# Redesigning a minibinder against SycN

The target is the type III secretion chaperone SycN from Verrucomicrobiaceae.

Target sequence: MTSLFDETLAEFGRSIGMEGLALRENNALMLDMQRLGTLAVELIGERSEDVSISLIRQIETPDESACARLLELCHYRAPAPFPARVGWTRSGQLLFAVRMDGYLFTLPNMHQALDWLTSLHDQSSTFVRSA

Starting minibinder: MISVKNVKVVSIERKKNEEGEKLIIAEIEIFAEDFFKKPKRLKGRAILTENGKVKKVAYEFDTPDNLIAMYSISDEAFEELAKKIIEEVEKQ

Predicted starting complex, target first:
Amino acid sequence: MTSLFDETLAEFGRSIGMEGLALRENNALMLDMQRLGTLAVELIGERSEDVSISLIRQIETPDESACARLLELCHYRAPAPFPARVGWTRSGQLLFAVRMDGYLFTLPNMHQALDWLTSLHDQSSTFVRSA
Amino acid sequence: MISVKNVKVVSIERKKNEEGEKLIIAEIEIFAEDFFKKPKRLKGRAILTENGKVKKVAYEFDTPDNLIAMYSISDEAFEELAKKIIEEVEKQ
Repeated sequence: MTSLFDETLAEFGRSIGMEGLALRENNALMLDMQRLGTLAVELIGERSEDVSISLIRQIETPDESACARLLELCHYRAPAPFPARVGWTRSGQLLFAVRMDGYLFTLPNMHQALDWLTSLHDQSSTFVRSA
Repeated sequence: MISVKNVKVVSIERKKNEEGEKLIIAEIEIFAEDFFKKPKRLKGRAILTENGKVKKVAYEFDTPDNLIAMYSISDEAFEELAKKIIEEVEKQ
């Protein structure tokens, strides 16, 4: 199981031109991806058997109207490959995150998750400003 | 990854935007343990909207590390935390 995660991360790294992509000793990885934002991947669960994938972009701090729209965007029950969660920091990091079972952590699903998170960030850009 | 143990609602501010939508902003402290079983306290805000019968909750934290950690918990733990905050807010 752990080796399958390592293989998927290595394959993902090669697909984006990065050799040797791997989780650190805290079972997490952060990677700056030029136009996409900061990608975070973490093994989660008591047996470290599931995966959390997050994408962070810098924005101007959302006002109260934007906060309400972000909640609706992410918690709206629309068909999605993965349920997503949204949050932000006071300094303007906007995060969307998905969670998947370890069996689902494959190269195609990793790319699908990244595309989905990118789409959420792109949709949010109609009511939050990039910083 | 963190393990959430409890949450405290420190203060509540109720606002209304220009469109008449109600927002509830709750200052919160989340008591948790980190990956190494060390105590961790996450200070932040829960932002809630009223949308009929169901309230939606999002969180604001000080650092991206805390945000990532908080948003990596199980769906069950995430929903339990939201329910607990809503219950505390409604006591006011």

Nothing was measured in a lab: every structure and outcome here is a computed prediction.

## Y59A and D62F

With Y59A and D62F, the modelled interaction got much weaker. Binder Tyr59, in the fourth strand, had paired its backbone with target Trp88, while loop residue Asp62 formed a salt bridge with target Arg90. Phenylalanine cannot keep that bridge, but the mutant had no reliable placement, leaving the cause uncertain.

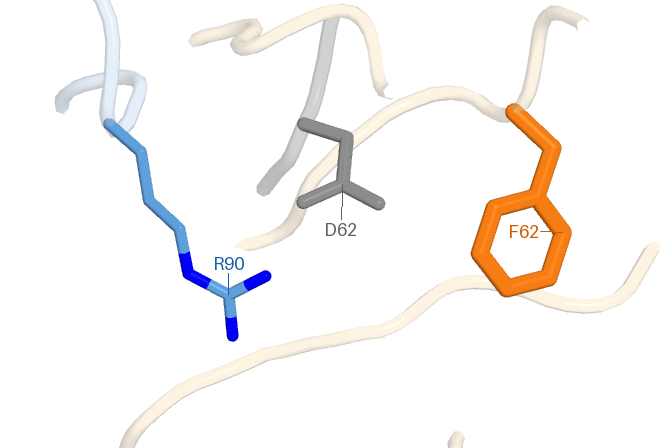
D62F laid onto the earlier pose near target Arg90, with the old side chain gray, the new one orange and the target's residues blue. Dashes in these pictures mark polar contacts in a single prediction; only those that persist from model to model count as bonds in the text.

## M1S and P64S

The modelled interface deteriorated sharply under M1S and P64S. The binder's Met1 had touched target Ile44 and Gly45 and made a backbone hydrogen bond to Glu42. Its Pro64, in the first helix, had rested on target Gln93. Small, polar serines may have offered too little packing surface, though no dependable pose emerged.

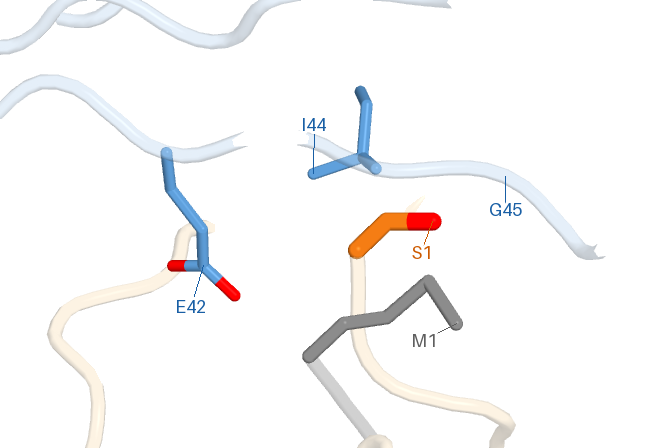
M1S laid onto the earlier pose, with target Glu42, Ile44 and Gly45.

## P64V and I68M

P64V and I68M, both in the first helix, strengthened the modelled interaction and gave a new working design. Val64 kept the contact with target Gln93. Binder Ile68 had touched target Met30, Ala40, Ile56 and Leu95, whereas methionine touched only Ala40. Binder Ser72 gained packing on target Ile44, but hydrogen bonds to target Glu42 disappeared. These contacts do not explain the gain.

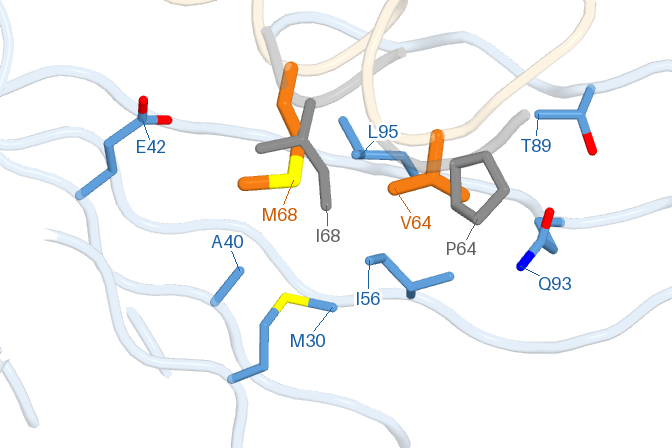
I68M and P64V, with target residues including Met30, Ala40, Ile56, Gln93 and Leu95.

## L67Y and S74Q

Introducing L67Y and S74Q weakened the modelled interaction greatly. Leu67, in the binder's first helix, had nestled against target Gly87, Trp88 and Leu95, while loop residue Ser74 only grazed target Arg85 and Arg99. Tyrosine may fit poorly where leucine sat, but the mutant's position was too uncertain to tell.

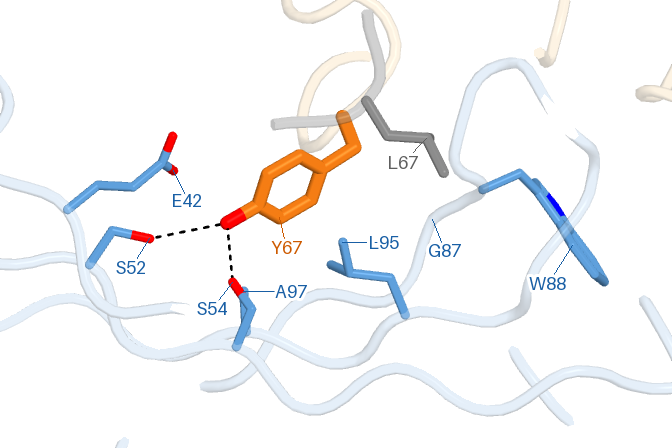
L67Y, with target residues including Gly87, Trp88 and Leu95.

## Y59H and F61M

Y59H and F61M made the modelled interface deteriorate. Both fourth-strand positions kept their backbone hydrogen bonds to target Trp88, but position 61 lost its bond to target Arg90. Since these contacts use the backbone, the original aromatic side chains may have helped indirectly, by steadying the strand.

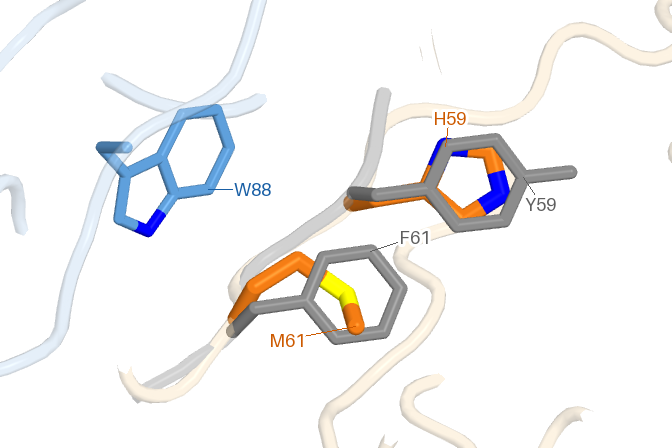
F61M and Y59H beside target Trp88.

## E21V and E60Q

The modelled interface improved with E21V and E60Q, and both entered the working design. Glu21, in the binder's second strand, had sat near target Glu72, so valine probably relieved repulsion despite making no lasting contact. In the fourth strand, Gln60 gave up glutamate's salt bridge to target Arg90 and hydrogen bond to Trp88, but packed against both and added Thr89. Either substitution could account for the gain.

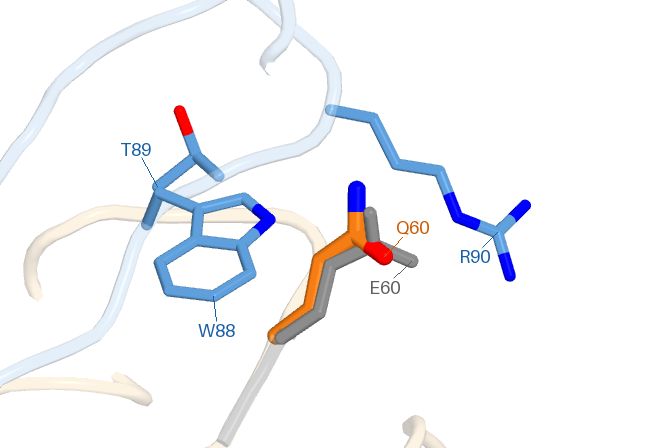
E60Q with target Trp88, Thr89 and Arg90.

## N51V and L67V

N51V with L67V left the modelled interaction far weaker. Binder loop residue 51 traded a hydrogen bond to target Glu72 for simple packing. The shorter Val67 still touched target Gly87 and Leu95 but no longer reached Trp88. Losing either the polar bond or leucine's fit could have mattered.

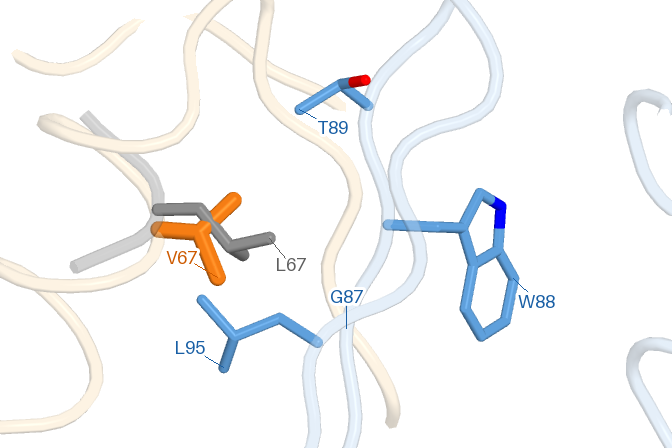
L67V with target Gly87, Trp88, Thr89 and Leu95.

## M68I and Y71L

M68I and Y71L, in the first helix, produced a stronger modelled interaction and were carried forward. The restored Ile68 touched target Leu95 instead of Ala40. Binder Leu71 held on to target Arg85 and Val86, but shed tyrosine's hydrogen bond to the Val86 backbone and its packing on Gly87, Leu95 and Ala97. Binder Ser72 gained a hydrogen bond to target Ser52. Perhaps the smaller side chain let the helix settle more comfortably.

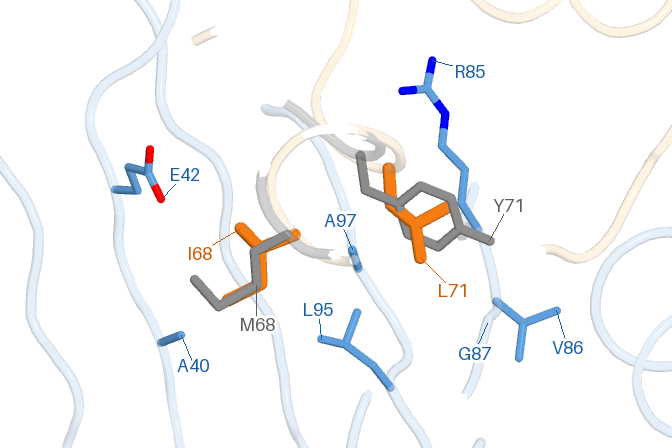
Y71L and M68I, with target residues including Ala40, Arg85, Val86 and Leu95.

## L67I and S72M

After L67I and S72M, the modelled interface deteriorated badly. Ile67 kept leucine's partners and added target Thr89. Further along the same helix, Met72 packed on target Ile44, Ser52 and Ala97 but lost serine's hydrogen bond to Ser52. The extra packing may not have repaid that loss, or isoleucine's branching near the backbone may have fitted poorly.

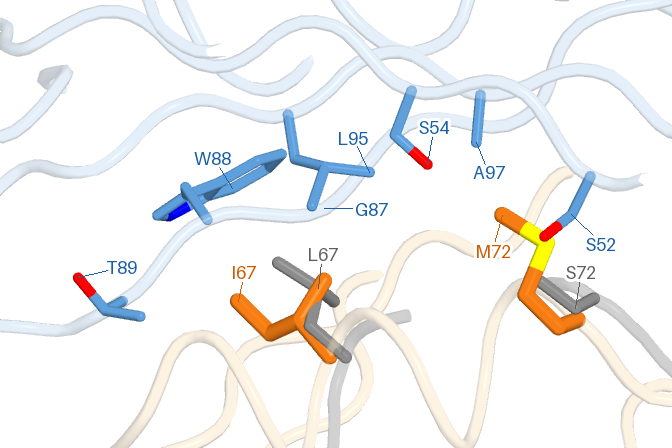
S72M and L67I, with target residues including Ser52, Trp88, Thr89 and Ala97.

## R45Q and I73E

The pair R45Q and I73E gave a much weaker modelled interaction. Gln45, in the binder's third strand, removed a positive charge near target Arg90 and made no persistent contact. Loop residue 73 kept its backbone hydrogen bond to target Arg85. The contacts leave this result unexplained, though replacing a hydrophobic isoleucine with a charge could have unsettled the binder itself.

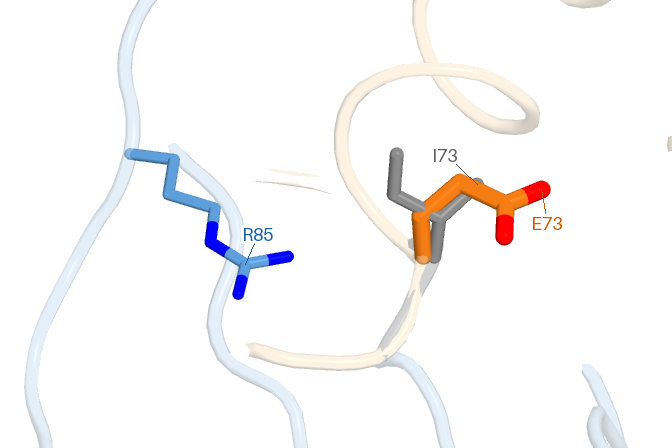
I73E beside target Arg85.

## L71M and F78L

With L71M and F78L, the modelled interaction weakened. Binder Met71 stayed on target Arg85 but exchanged Val86 for Leu95 and Ala97, while binder Ile68 lost Leu95. In the second helix, Leu78 still touched target Arg85, though without phenylalanine's flat ring, which suits arginine well. Methionine may also have displaced Ile68.

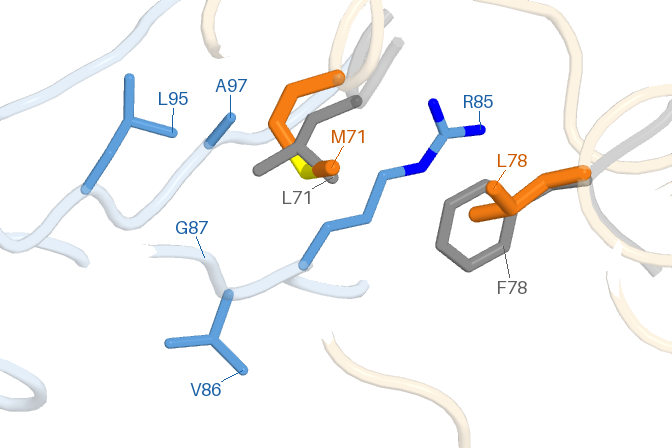
L71M and F78L, with target Arg85, Val86, Gly87, Leu95 and Ala97.

## A58Y and L71Y

A58Y and L71Y caused a steep deterioration of the modelled interface, and no trustworthy pose remained. Ala58, in the binder's fourth strand, had fitted against the target's Leu71, Val86 and Trp88. The binder's own Leu71 also touched Val86, so two tyrosines plausibly overcrowded this patch.

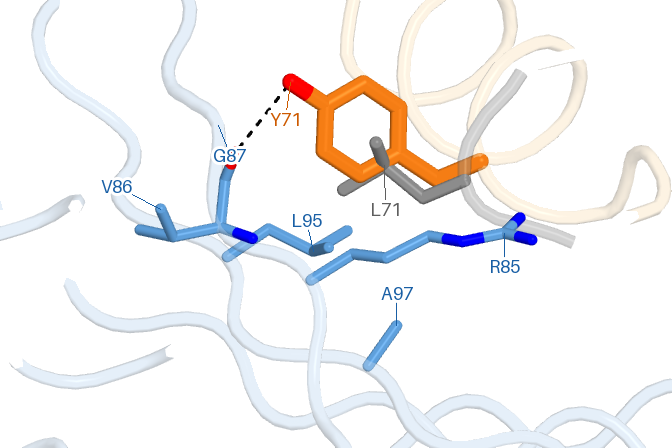
L71Y with target Arg85, Val86, Gly87, Leu95 and Ala97.

## F35L and Q60N

The modelled interaction got weaker with F35L and Q60N. Binder loop residue Phe35 had only brushed target Glu46, and leucine made no regular contact. Asn60 hydrogen-bonded to the backbone of target Trp88 but lost glutamine's packing on Thr89 and Arg90, suggesting it was too short. Binder Asn17 also lost contact with target Glu64 and Ser65.

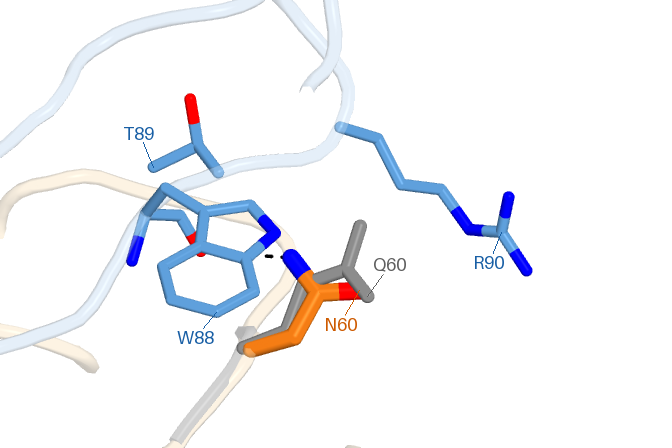
Q60N with target Trp88, Thr89 and Arg90.

## Q60E and L71Y

Restoring two starting residues through Q60E and L71Y made the modelled interface deteriorate greatly. Glu60 regained its salt bridge to target Arg90 but lost Thr89. Tyr71 recovered its broad packing and its hydrogen bond to target Val86, while binder Ile68 lost target Leu95 and binder Ser72 switched its hydrogen bond from target Ser52 to Glu42. The larger ring may have gained contacts at its neighbors' expense.

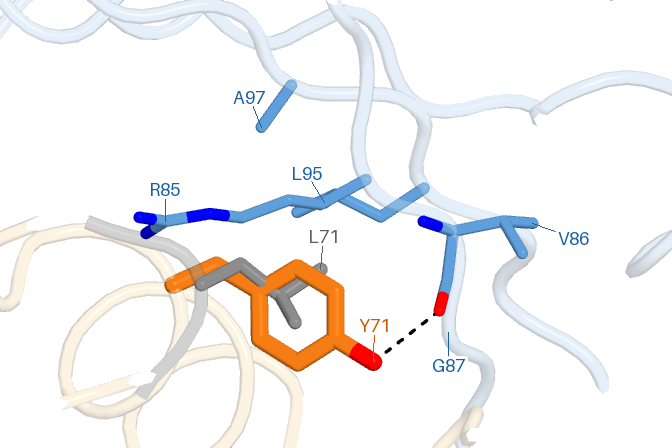
L71Y among target Arg85, Val86, Gly87, Leu95 and Ala97.

## K15R and T49I

K15R and T49I left the modelled interaction essentially unchanged, so neither was kept. Arg15, in the binder's first strand, preserved lysine's salt bridge to target Glu64. In the third strand, Thr49 had only skimmed target Leu71, whereas isoleucine packed on target Ala68, Leu71 and Glu72. That added surface brought no evident benefit in this pairing.

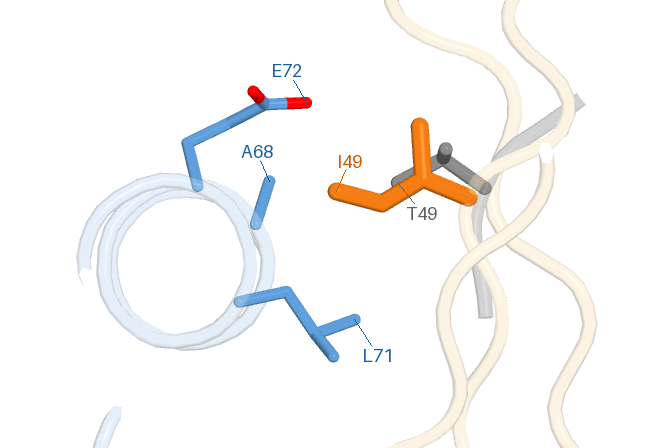
T49I with target Ala68, Leu71 and Glu72.

## Q60N and S74G

Combining Q60N with S74G weakened the modelled interaction. Asn60 again bonded to the backbone of target Trp88 while losing Thr89 and Arg90. Gly74, like serine, hardly met target Arg85 and Arg99. The repeated pattern suggests that length matters at position 60, although glycine could also have loosened its loop.

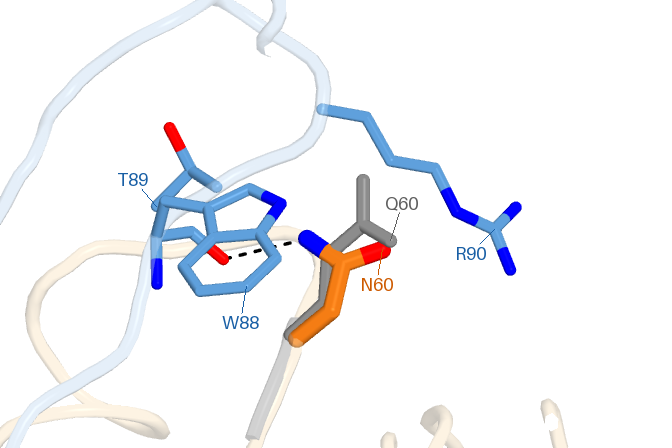
Q60N beside target Trp88, Thr89 and Arg90.

## F61M and S72M

The modelled interface deteriorated with F61M and S72M. Met61 gained a backbone hydrogen bond to target Arg90, so that bond's earlier loss was not inevitable with methionine. Met72 spread across target Ile44, Ser52, Ala97, Val98 and Arg99, again without the hydrogen bond to Ser52. A small polar side chain seems to suit this spot better, though each substitution had now appeared in two weaker mutants.

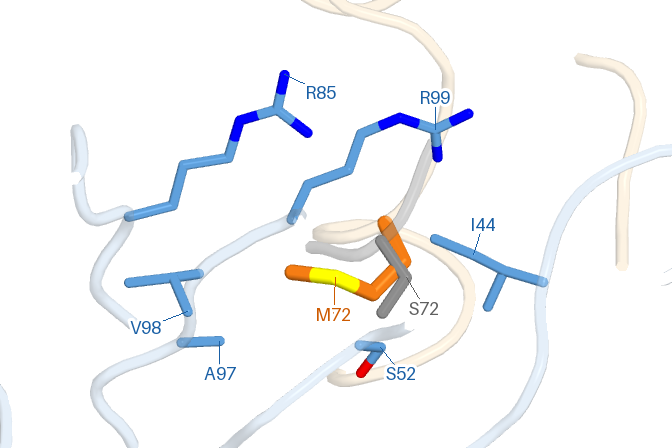
S72M with target Ile44, Ser52, Arg85, Ala97, Val98 and Arg99.

## N17A and E27D

N17A and E27D improved the modelled interface and joined the working design. Ala17, in the binder's first strand, kept target Glu64 but released Ser65. Neighboring Glu18 then hydrogen-bonded to Ser65 and formed a salt bridge with target Arg69, perhaps because alanine made room. In the second strand, the shorter Asp27 lost glutamate's salt bridge to target Arg90.

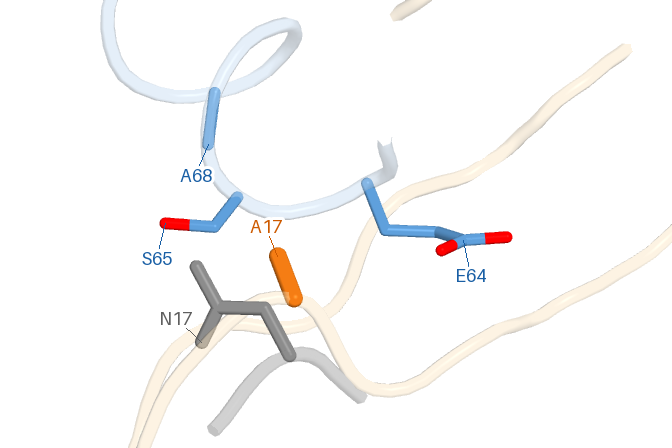
N17A with target Glu64, Ser65 and Ala68.

## Q60S and V64P

With Q60S and V64P, the modelled interaction became far weaker. Ser60 bonded to the backbone of target Trp88 but lost Thr89, much as asparagine had. Pro64 still touched target Gln93, while binder Tyr59 lost a backbone hydrogen bond to target Val86. A short residue at 60 or a rigid proline at 64 may have disturbed the strand pairing.

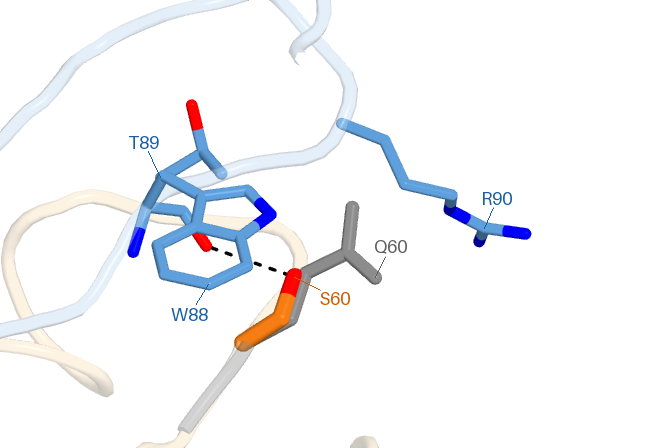
Q60S with target Trp88, Thr89 and Arg90.

## What SycN wants from a binder

The best design carried N17A, E21V, E27D, E60Q, P64V and Y71L. Its modelled interaction was much stronger than the starting design's, and its interface was predicted with confidence.

Final sequence: MISVKNVKVVSIERKKAEEGVKLIIADIEIFAEDFFKKPKRLKGRAILTENGKVKKVAYQFDTVDNLIAMLSISDEAFEELAKKIIEEVEKQ

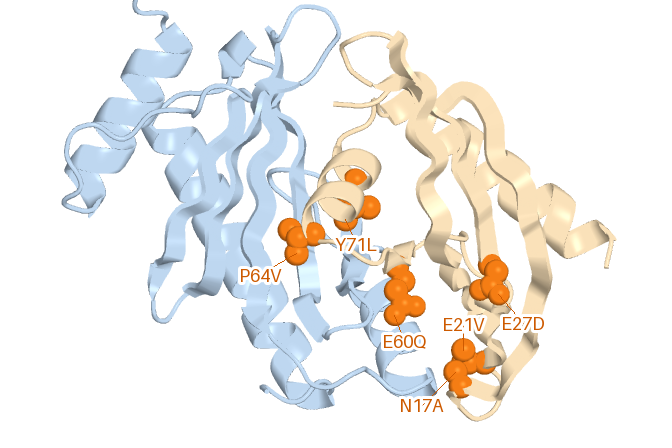
The final complex, with the target pale blue, the binder pale orange and side chains that differ from the start as orange spheres.

Because substitutions came in pairs, each preference is an inference. The predictions favor a binder strand that pairs with target Val86 and Trp88, with small Ala58, aromatic Tyr59 and Phe61, and a long, neutral Gln60 reaching target Thr89.

In the binder's first helix, they favor moderately sized hydrophobic side chains: Val64 on target Gln93, Leu67 against Gly87, Trp88 and Leu95, Ile68 on Leu95, and Leu71 on Arg85 and Val86. Small, polar Ser72 supplies a hydrogen bond to target Ser52, and binder Ile73 and Phe78 meet target Arg85 through backbone bonding and ring packing, respectively.

The favored design also matched charges, pairing binder Lys15, Glu18, Asp62 and Asp75 with target Glu64, Arg69, Arg90 and Arg85, respectively. Position 17 was small, and position 21 no longer placed an acid near target Glu72.

The predictions argue against bulky residues at binder positions 58, 71 and 72, short or acidic ones at 60, and replacing Leu67. Above all, they favor fit over added contacts: several weaker mutants gained packing or a salt bridge, while stronger ones gave some up.